Mutating a minibinder against a Cupriavidus YbjN domain protein

The target is a YbjN domain-containing protein from Cupriavidus: MNDAPINTTAINATLDDTNSVNEAQAAETPEVISSIDANGLAEAIRAAGCAVTPIERDNQIQLHSAGHGVGFQVVWGNAVEAGVYADFTLSCALRVAGGEIPSAVFQGWHRSKRFARLAAHGELIVLEMDVTLFGGITRGHLESTLRLWVMMVGEFLLYLRSAAAEGEKAPGTAVAG

The starting minibinder: NDELRKLHKKYAKEAFKAFQDPSVSEEDKRKQDELLLKVGVELYKDDPDDEDFFAYFIEELFQ

Modelled complex:
């Protein structure tokens, strides 16, 4: 849990036999989050290295962000009270011109990738990741999960580019390059 | 808005190229995505549900 104690505080000048649960908890207890509002999540997105813009719609705040040249958004999940949620989904969509996406594109993704699901929504191909706060998570876990999401967006773009190149040999895919 | 649309597409392509270029620092990649987001928000501020705000055409991105 606490590699940080090698920092000056923890080097323990206190040498704390009584390394008291109280002192450790005060100094080393990470914030635990079981629900989050739009401002809290926006701060986490920024801390993960992404710009984010809140947009108020229908008494709800939508969060829009970007990674690697594409936009993504937050789709809120289960509310514990107005504007405060126990889970949400990160969602990134690309439009595919010219028809149906071959099932092999989705099968290939799920056979080779983890952490995020890929699905068709009409002419959109959508990458999604559900994030849950059930049982409590640390702020560091939340930020690391957001960084993982941004990495998966990158993997998604590279996967689609590769699939488009292969599609030139196997026509019928709307994914083109 | 034509100038904003052109800028939006330009920033998307530049950010995707930067992602693929190992010589570009992580900070510069983030700045490019930030510019993309700012232009996208301004371009679609009156219709944030517009499909083009949420979804890019693959052909335009991979060119």
């Amino acid at each position: 849990m606490n590699d940080a104690p090698i920092n000056t505080t923890a080097i323990n000048a206190t040498l704390d036999d009584t390394n008291s649960v109280n002192e450790a908890q005060a100094a080393e207890t990470p914030e635990v989050i079981s629900s989050i509002d739009a401002n809290g999540l926006a701060e986490a997105i920024r801390a993960a290295g992404c710009a984010v813009t809140p947009i108020e719609r229908d008494n709800q705040i939508q969060l829009h962000s970007a990674g690697h040249g594409v936009g993504f958004q937050v789709v809120w999940g289960n509310a514990v009270e107005a504007g405060v949620y126990a889970d949400f989904t990160l969602s990134c969509a690309l439009r595919v011109a010219g028809g149906e996406i071959p099932s092999a594109v989705f099968q290939g993704w799920h056979r080779s990738k983890r952490f995020a699901r890929l699905a068709a929504h009409g002419e959109l191909i959508v990458l999604e990741m559900d994030v849950t706060l059930f049982g409590g998570i640390t702020r560091g876990h939340l930020e690391s999960t957001l960084r993982l999401w941004v990495m998966m967006v990158g993997e998604f773009l590279l996967y689609l580019r590769s699939a488009a190149a292969e599609g030139e040999k196997a026509p019928g895919t709307a994914v083109a390059g | 808005n034509d100038e904003l649309r052109k800028l939006h597409k330009k920033y998307a392509k530049e950010a995707f190229k930067a992602f693929q270029d190992p010589s570009v620092s992580e900070e510069d990649k983030r700045k490019q995505d930030e510019l993309l987001l700012k232009v996208g928000v301004e371009l679609y501020k009156d219709d944030p549900d517009d499909e083009d705000f949420f979804a890019y055409f693959i052909e335009e991105l991979f060119q």

None of these binders was made or tested, so all structures and binding effects are predictions.

The first mutant combined F16W, L37F, V41S and D52K. On the target, F16 had rested against L157 and R161, L37 against A51, V52, H64 and S65, and V41 against T53, while D52 grazed R95. The mutant scored far below the starting design, which remained the template. It could not be placed reliably on the target. Crowding by the larger rings was one possibility, but no single mutation could be blamed.

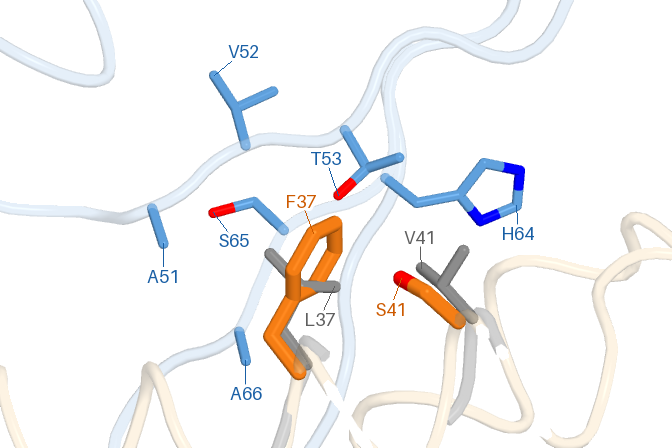
L37F and V41S overlaid on the earlier pose near target A51, T53 and H64, with old side chains gray, new ones orange and target residues blue. Dashes in these pictures mark polar contacts in a single prediction; only those that persist from model to model count as bonds in the text.

F53E changed a binder loop residue that had no lasting contact with the target. The predicted effect was positive, and this mutant became the template. The glutamate made no lasting contact either, leaving the gain unexplained by the interface, although a charged side chain generally suits a position facing water.

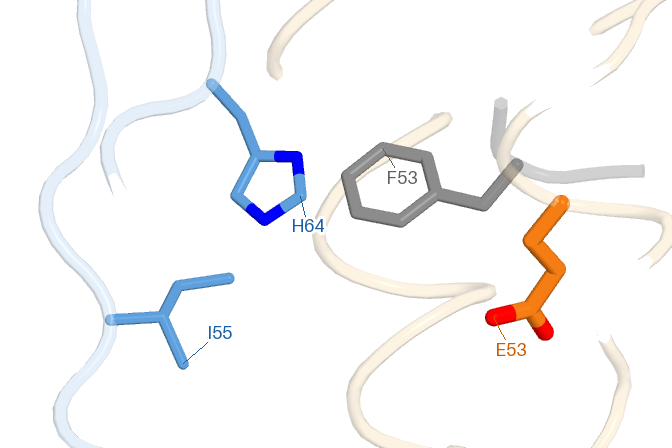
F53E with target I55 and H64.

K29R exchanged one positive side chain for another in the binder's second helix, where the lysine had not engaged the target. The mutant was predicted to bind more weakly and was dropped. Arginine also stayed clear of the target, so the contacts offered no reason.

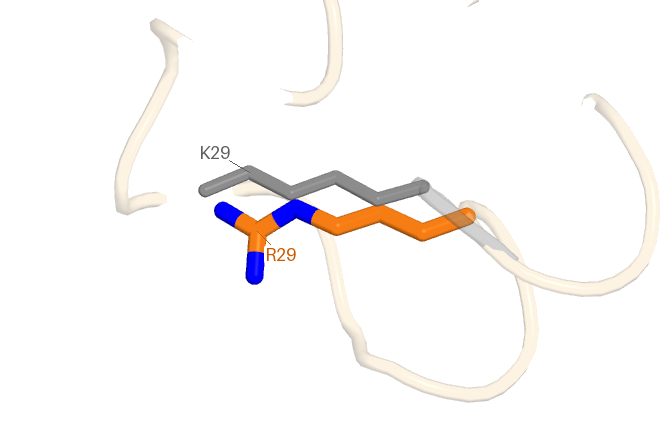
K29R, with no target residue near enough to draw.

A15S added a hydroxyl in the first helix, where alanine had just brushed target H68 and G69. The modelled interface deteriorated sharply, and the template kept alanine. The serine pressed against target G69. Farther away, binder Y56 gained a backbone hydrogen bond to target A93, and binder A55 lost target L94. These small shifts did not readily explain so large a penalty.

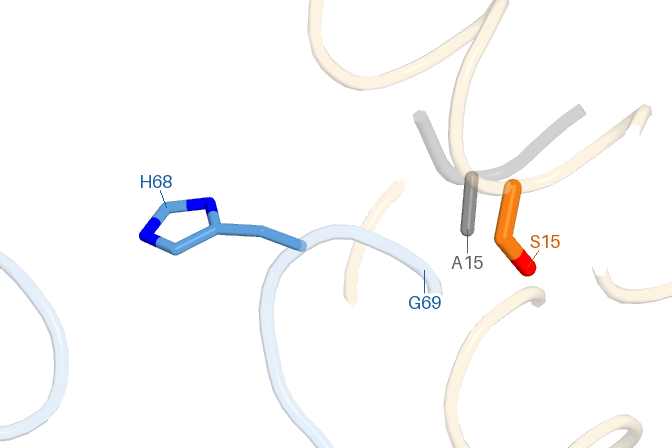
A15S beside target H68 and G69.

F16I replaced the ring that lay against L157 and R161 on a target helix. This mutant scored below the template and was set aside. Isoleucine touched target G69 instead, as did binder A15, while binder F19 picked up target L157. The shorter, branched side chain probably could not reach the helix as phenylalanine had.

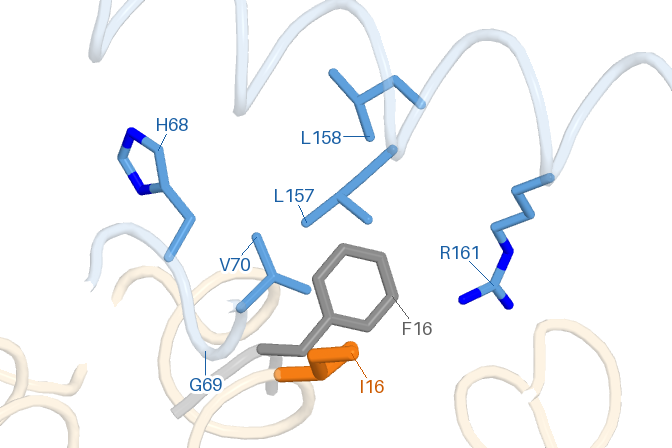
F16I among target G69, L157 and R161.

The next mutant brought back A15S and K29R together with G40M and D52I. A15 had grazed target H68 and G69, K29 and G40 had no steady partners, and D52 in this template formed a salt bridge with target R95. The combination was predicted to bind more tightly, and all four mutations entered the template. M40 reached target G71, I52 gave up the salt bridge, S15 only brushed the target and R29 stayed away. Binder L36 and L37 gained target A66, and binder A12 gained target G69, though a few nearby contacts were lost. Methionine may have filled space that glycine left empty, but its effect was never isolated. Two mutations that had been unfavorable alone were thus part of a favorable set.

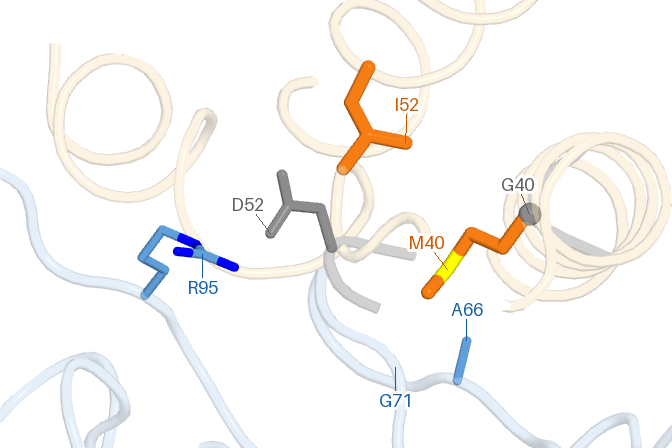
D52I and G40M with target A66, G71 and R95.

F19N put a small polar amide in place of a first-helix ring that touched target H68, G154 and L158. Predicted binding was about the same, and the template was unchanged. Asparagine kept only H68, and binder Q20 lost its hydrogen bond to target R161. However, binder S15 and R29 formed hydrogen bonds to the target backbone at G69 and G49, respectively, which may have offset the losses.

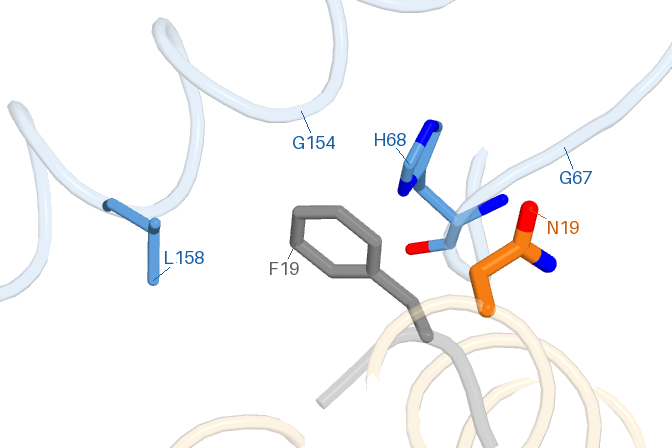
F19N near target H68, G154 and L158.

F19R, L36I, Y44R and F62Y were then introduced together. On the target, F19 had contacted H68, G154 and L158, L36 had covered A66 and G69, and F62 had leaned on L157, L160 and R161. Y44 had lain against target I55 and H64 while hydrogen bonding to R57 and Q62. The predicted effect was strongly negative, and none was kept. R19 held the old contacts and hydrogen bonded to target H68, but I36 lost target A66, and Y62 traded target L157 for A164. R44 lost the tyrosine's hydrogen bonds and brought its positive charge close to target R57. Repulsion there was a plausible contributor.

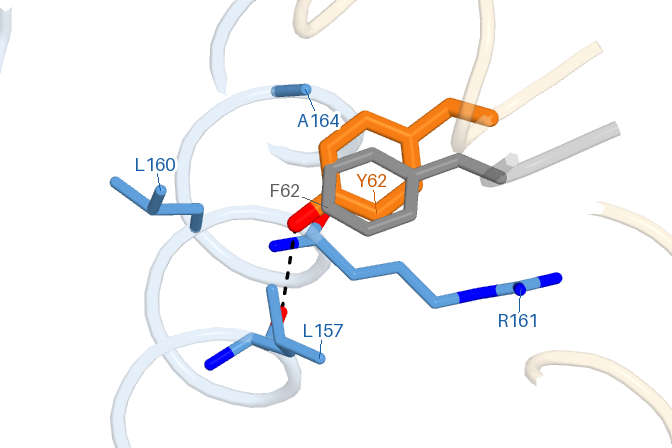
F62Y with target L157, L160, R161 and A164.

Another mutant carried A12L, Q20R, E26I and P48L. A12 had sat against target G69, Q20 had hydrogen bonded to target R161, and the loop residue P48 had touched target R57; E26 had no regular partner. It scored far below the template and was discarded. No dependable binding arrangement emerged, so any explanation was tentative: R20 might have repelled target R161, or L12 might have been too bulky.

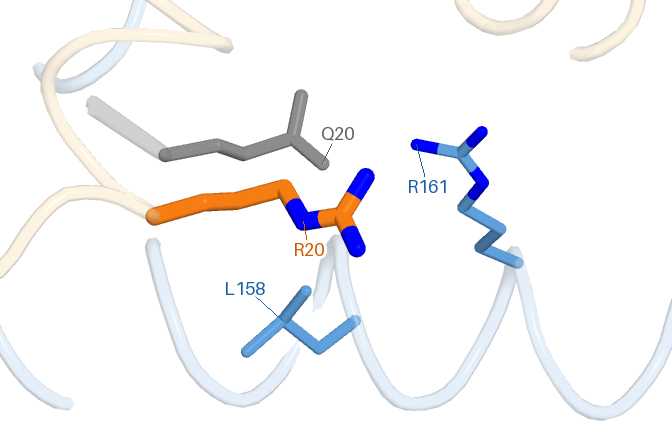
Q20R near target L158 and R161.

H8Y, A12S, Q32A and F62L came next. H8 and Q32 had made no sustained contact, whereas A12 met target G69 and F62, in the third helix, met target L157, L160 and R161. The modelled interface deteriorated, so the template stood. Y8 and A32 remained unengaged, and both S12 and binder S15 hydrogen bonded to the backbone of target G69. L62 touched only target A164. Losing the ring's broad packing may have outweighed the new hydrogen bonds.

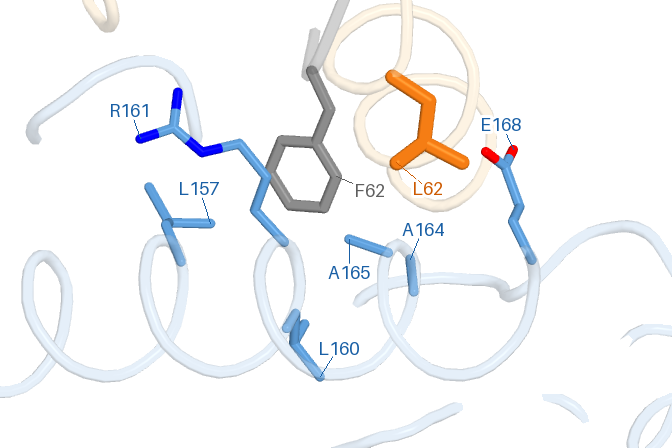
F62L with target L157, L160, R161 and A164.

In the mutant combining R30W, E51Y, F54I and I58L, the old R30 had touched target G49, and E51 had skimmed target R95 and L124. F54 and I58 had both rested on target L94, with I58 also reaching V96. Binding was predicted to be much weaker, and the set was rejected. W30 spread across target G49, C50 and A51, and Y51 grazed target H64 and Q73, but I54 and L58 both left target L94. Uncovering that hydrophobic strand may have cost more than the tryptophan added.

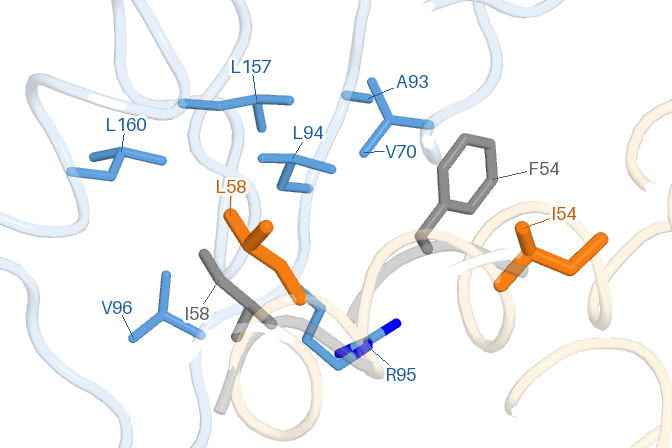
I58L and F54I near target L94, R95 and V96.

S15P, Q20L, Y56N and F62P were tried as a group. S15 had lightly touched target H68 and G69, and Y56 had grazed target R95. Q20 had hydrogen bonded to target R161, and F62 had covered target L157, L160 and R161. This mutant scored well below the template, by a wide margin, and was not retained. The binder shifted, with N56 hydrogen bonding to the target backbone at G71, A93 and R95. L20 touched target R161 without a hydrogen bond, P15 met target G69, and P62 just reached target A164. Proline lacks a backbone NH and may have distorted the first and third helices.

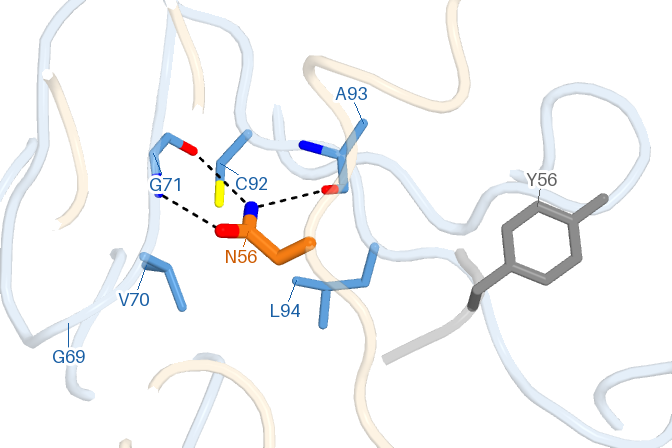
Y56N near target G71, A93 and L94, with the old binder overlaid on the new pose.

A12Q lengthened the small binder side chain lying against target G69. The predicted effect was negative, and alanine stayed. Glutamine only skimmed G69, although binder F54 gained target H64 and binder F57 gained target R95 and A97. A short side chain probably fitted more snugly against this target loop.

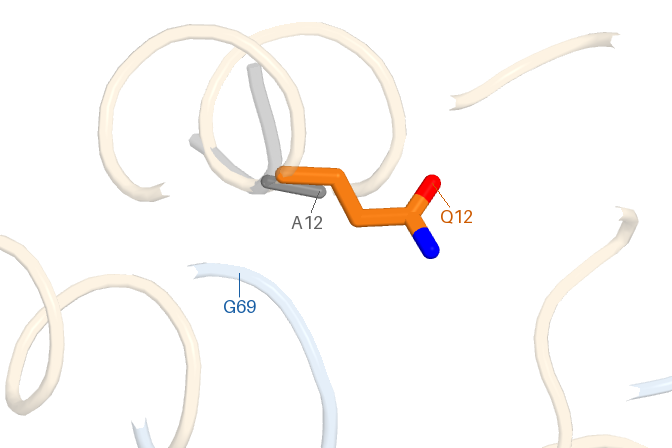
A12Q beside target G69.

E59W replaced a third-helix glutamate that touched target A97 and A176. The mutant scored level with the template and was not adopted. Tryptophan left both alanines and made only glancing contact with target A164 and E168, suggesting that the position contributed little with either residue.

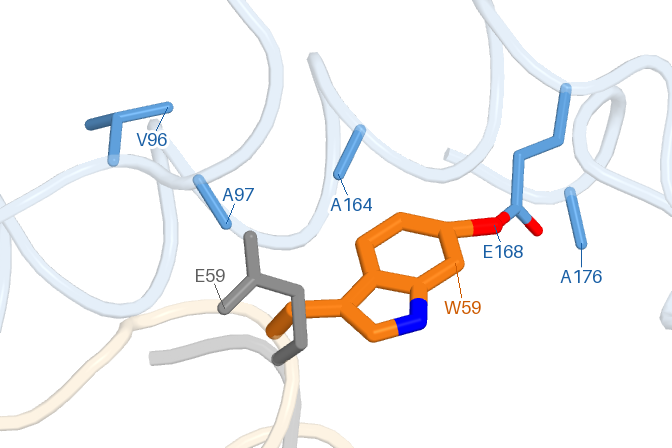
E59W among target A97, A164, E168 and A176.

L37Y altered the second-helix leucine nestled among target A51, V52, H64, S65 and A66. The modelled interface deteriorated severely, and leucine was retained. The mutant had no trustworthy position on the target, as with the earlier mutant containing L37F. The site was probably too tight for an aromatic ring.

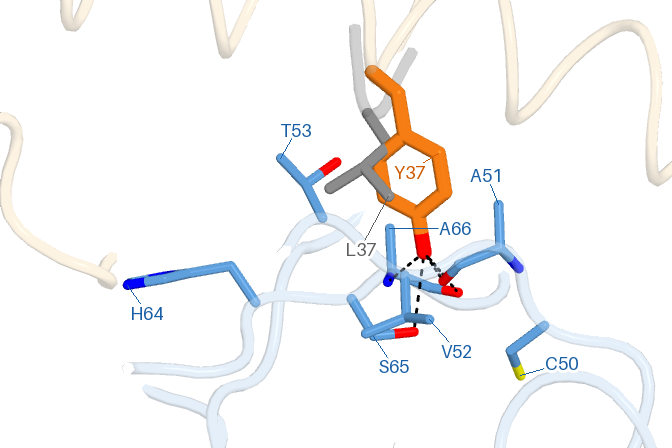
L37Y near target A51, V52, H64, S65 and A66.

F19K placed a positive charge where the binder's ring met target H68, G154 and L158. It was predicted to bind far more weakly and was not kept, and its placement on the target was uncertain. Since neutral asparagine had been tolerated, losing the ring seemed an insufficient explanation. A long, charged side chain may have been the problem, which would also fit the poor result of the mutant containing F19R.

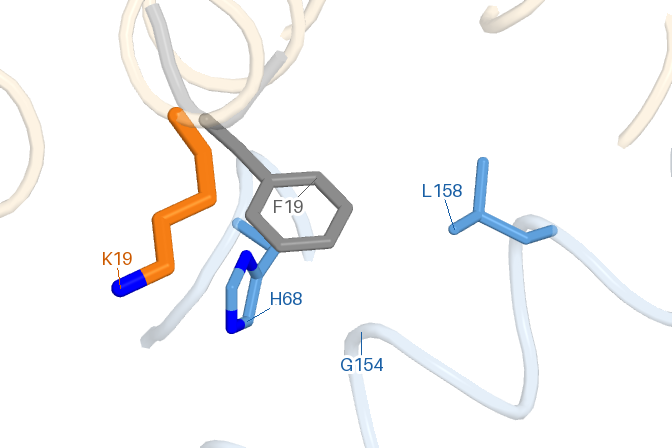
F19K with target H68, G154 and L158.

The best design carried A15S, K29R, G40M, D52I and F53E. It scored far above the starting binder, with a confidently predicted interface.

Its sequence: NDELRKLHKKYAKESFKAFQDPSVSEEDRRKQDELLLKVMVELYKDDPDDEIEFAYFIEELFQ

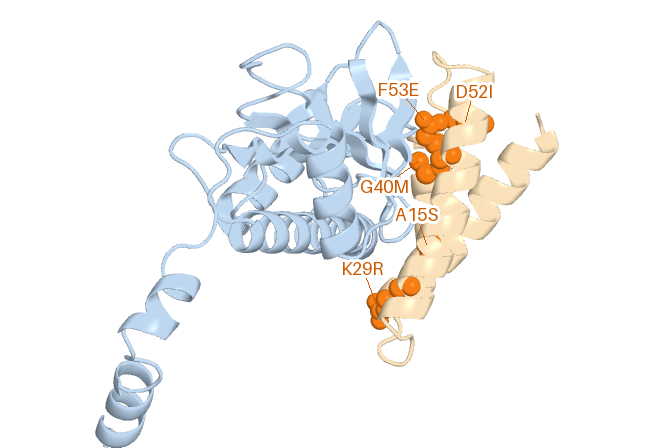
The final complex, with the target pale blue, the binder pale orange and the mutated side chains as orange spheres.

For this target, the predictions favored closely fitted hydrophobic side chains. The clearest cases were leucine at binder position 37, against the target strands around A51 and H64, phenylalanine at 16, against the target helix at L157, and a small alanine at 12, against target G69. Position 19 accepted phenylalanine or asparagine, position 59 was permissive, and glutamate was preferred to phenylalanine at 53, away from direct contact.

Evidence from combined mutations was less certain, but supported keeping binder F54 and I58 on target L94, F62 on the target helix, and M40 and L36 near target G71 and A66. It also favored neutral hydrogen-bonding partners for the target's arginines, with binder Y44 at R57 and binder Q20 at R161. The predictions argued against a ring at binder position 37, a long side chain at 12 and lysine at 19, and more tentatively against arginine at 19, 20 or 44 and prolines in the contacting helices.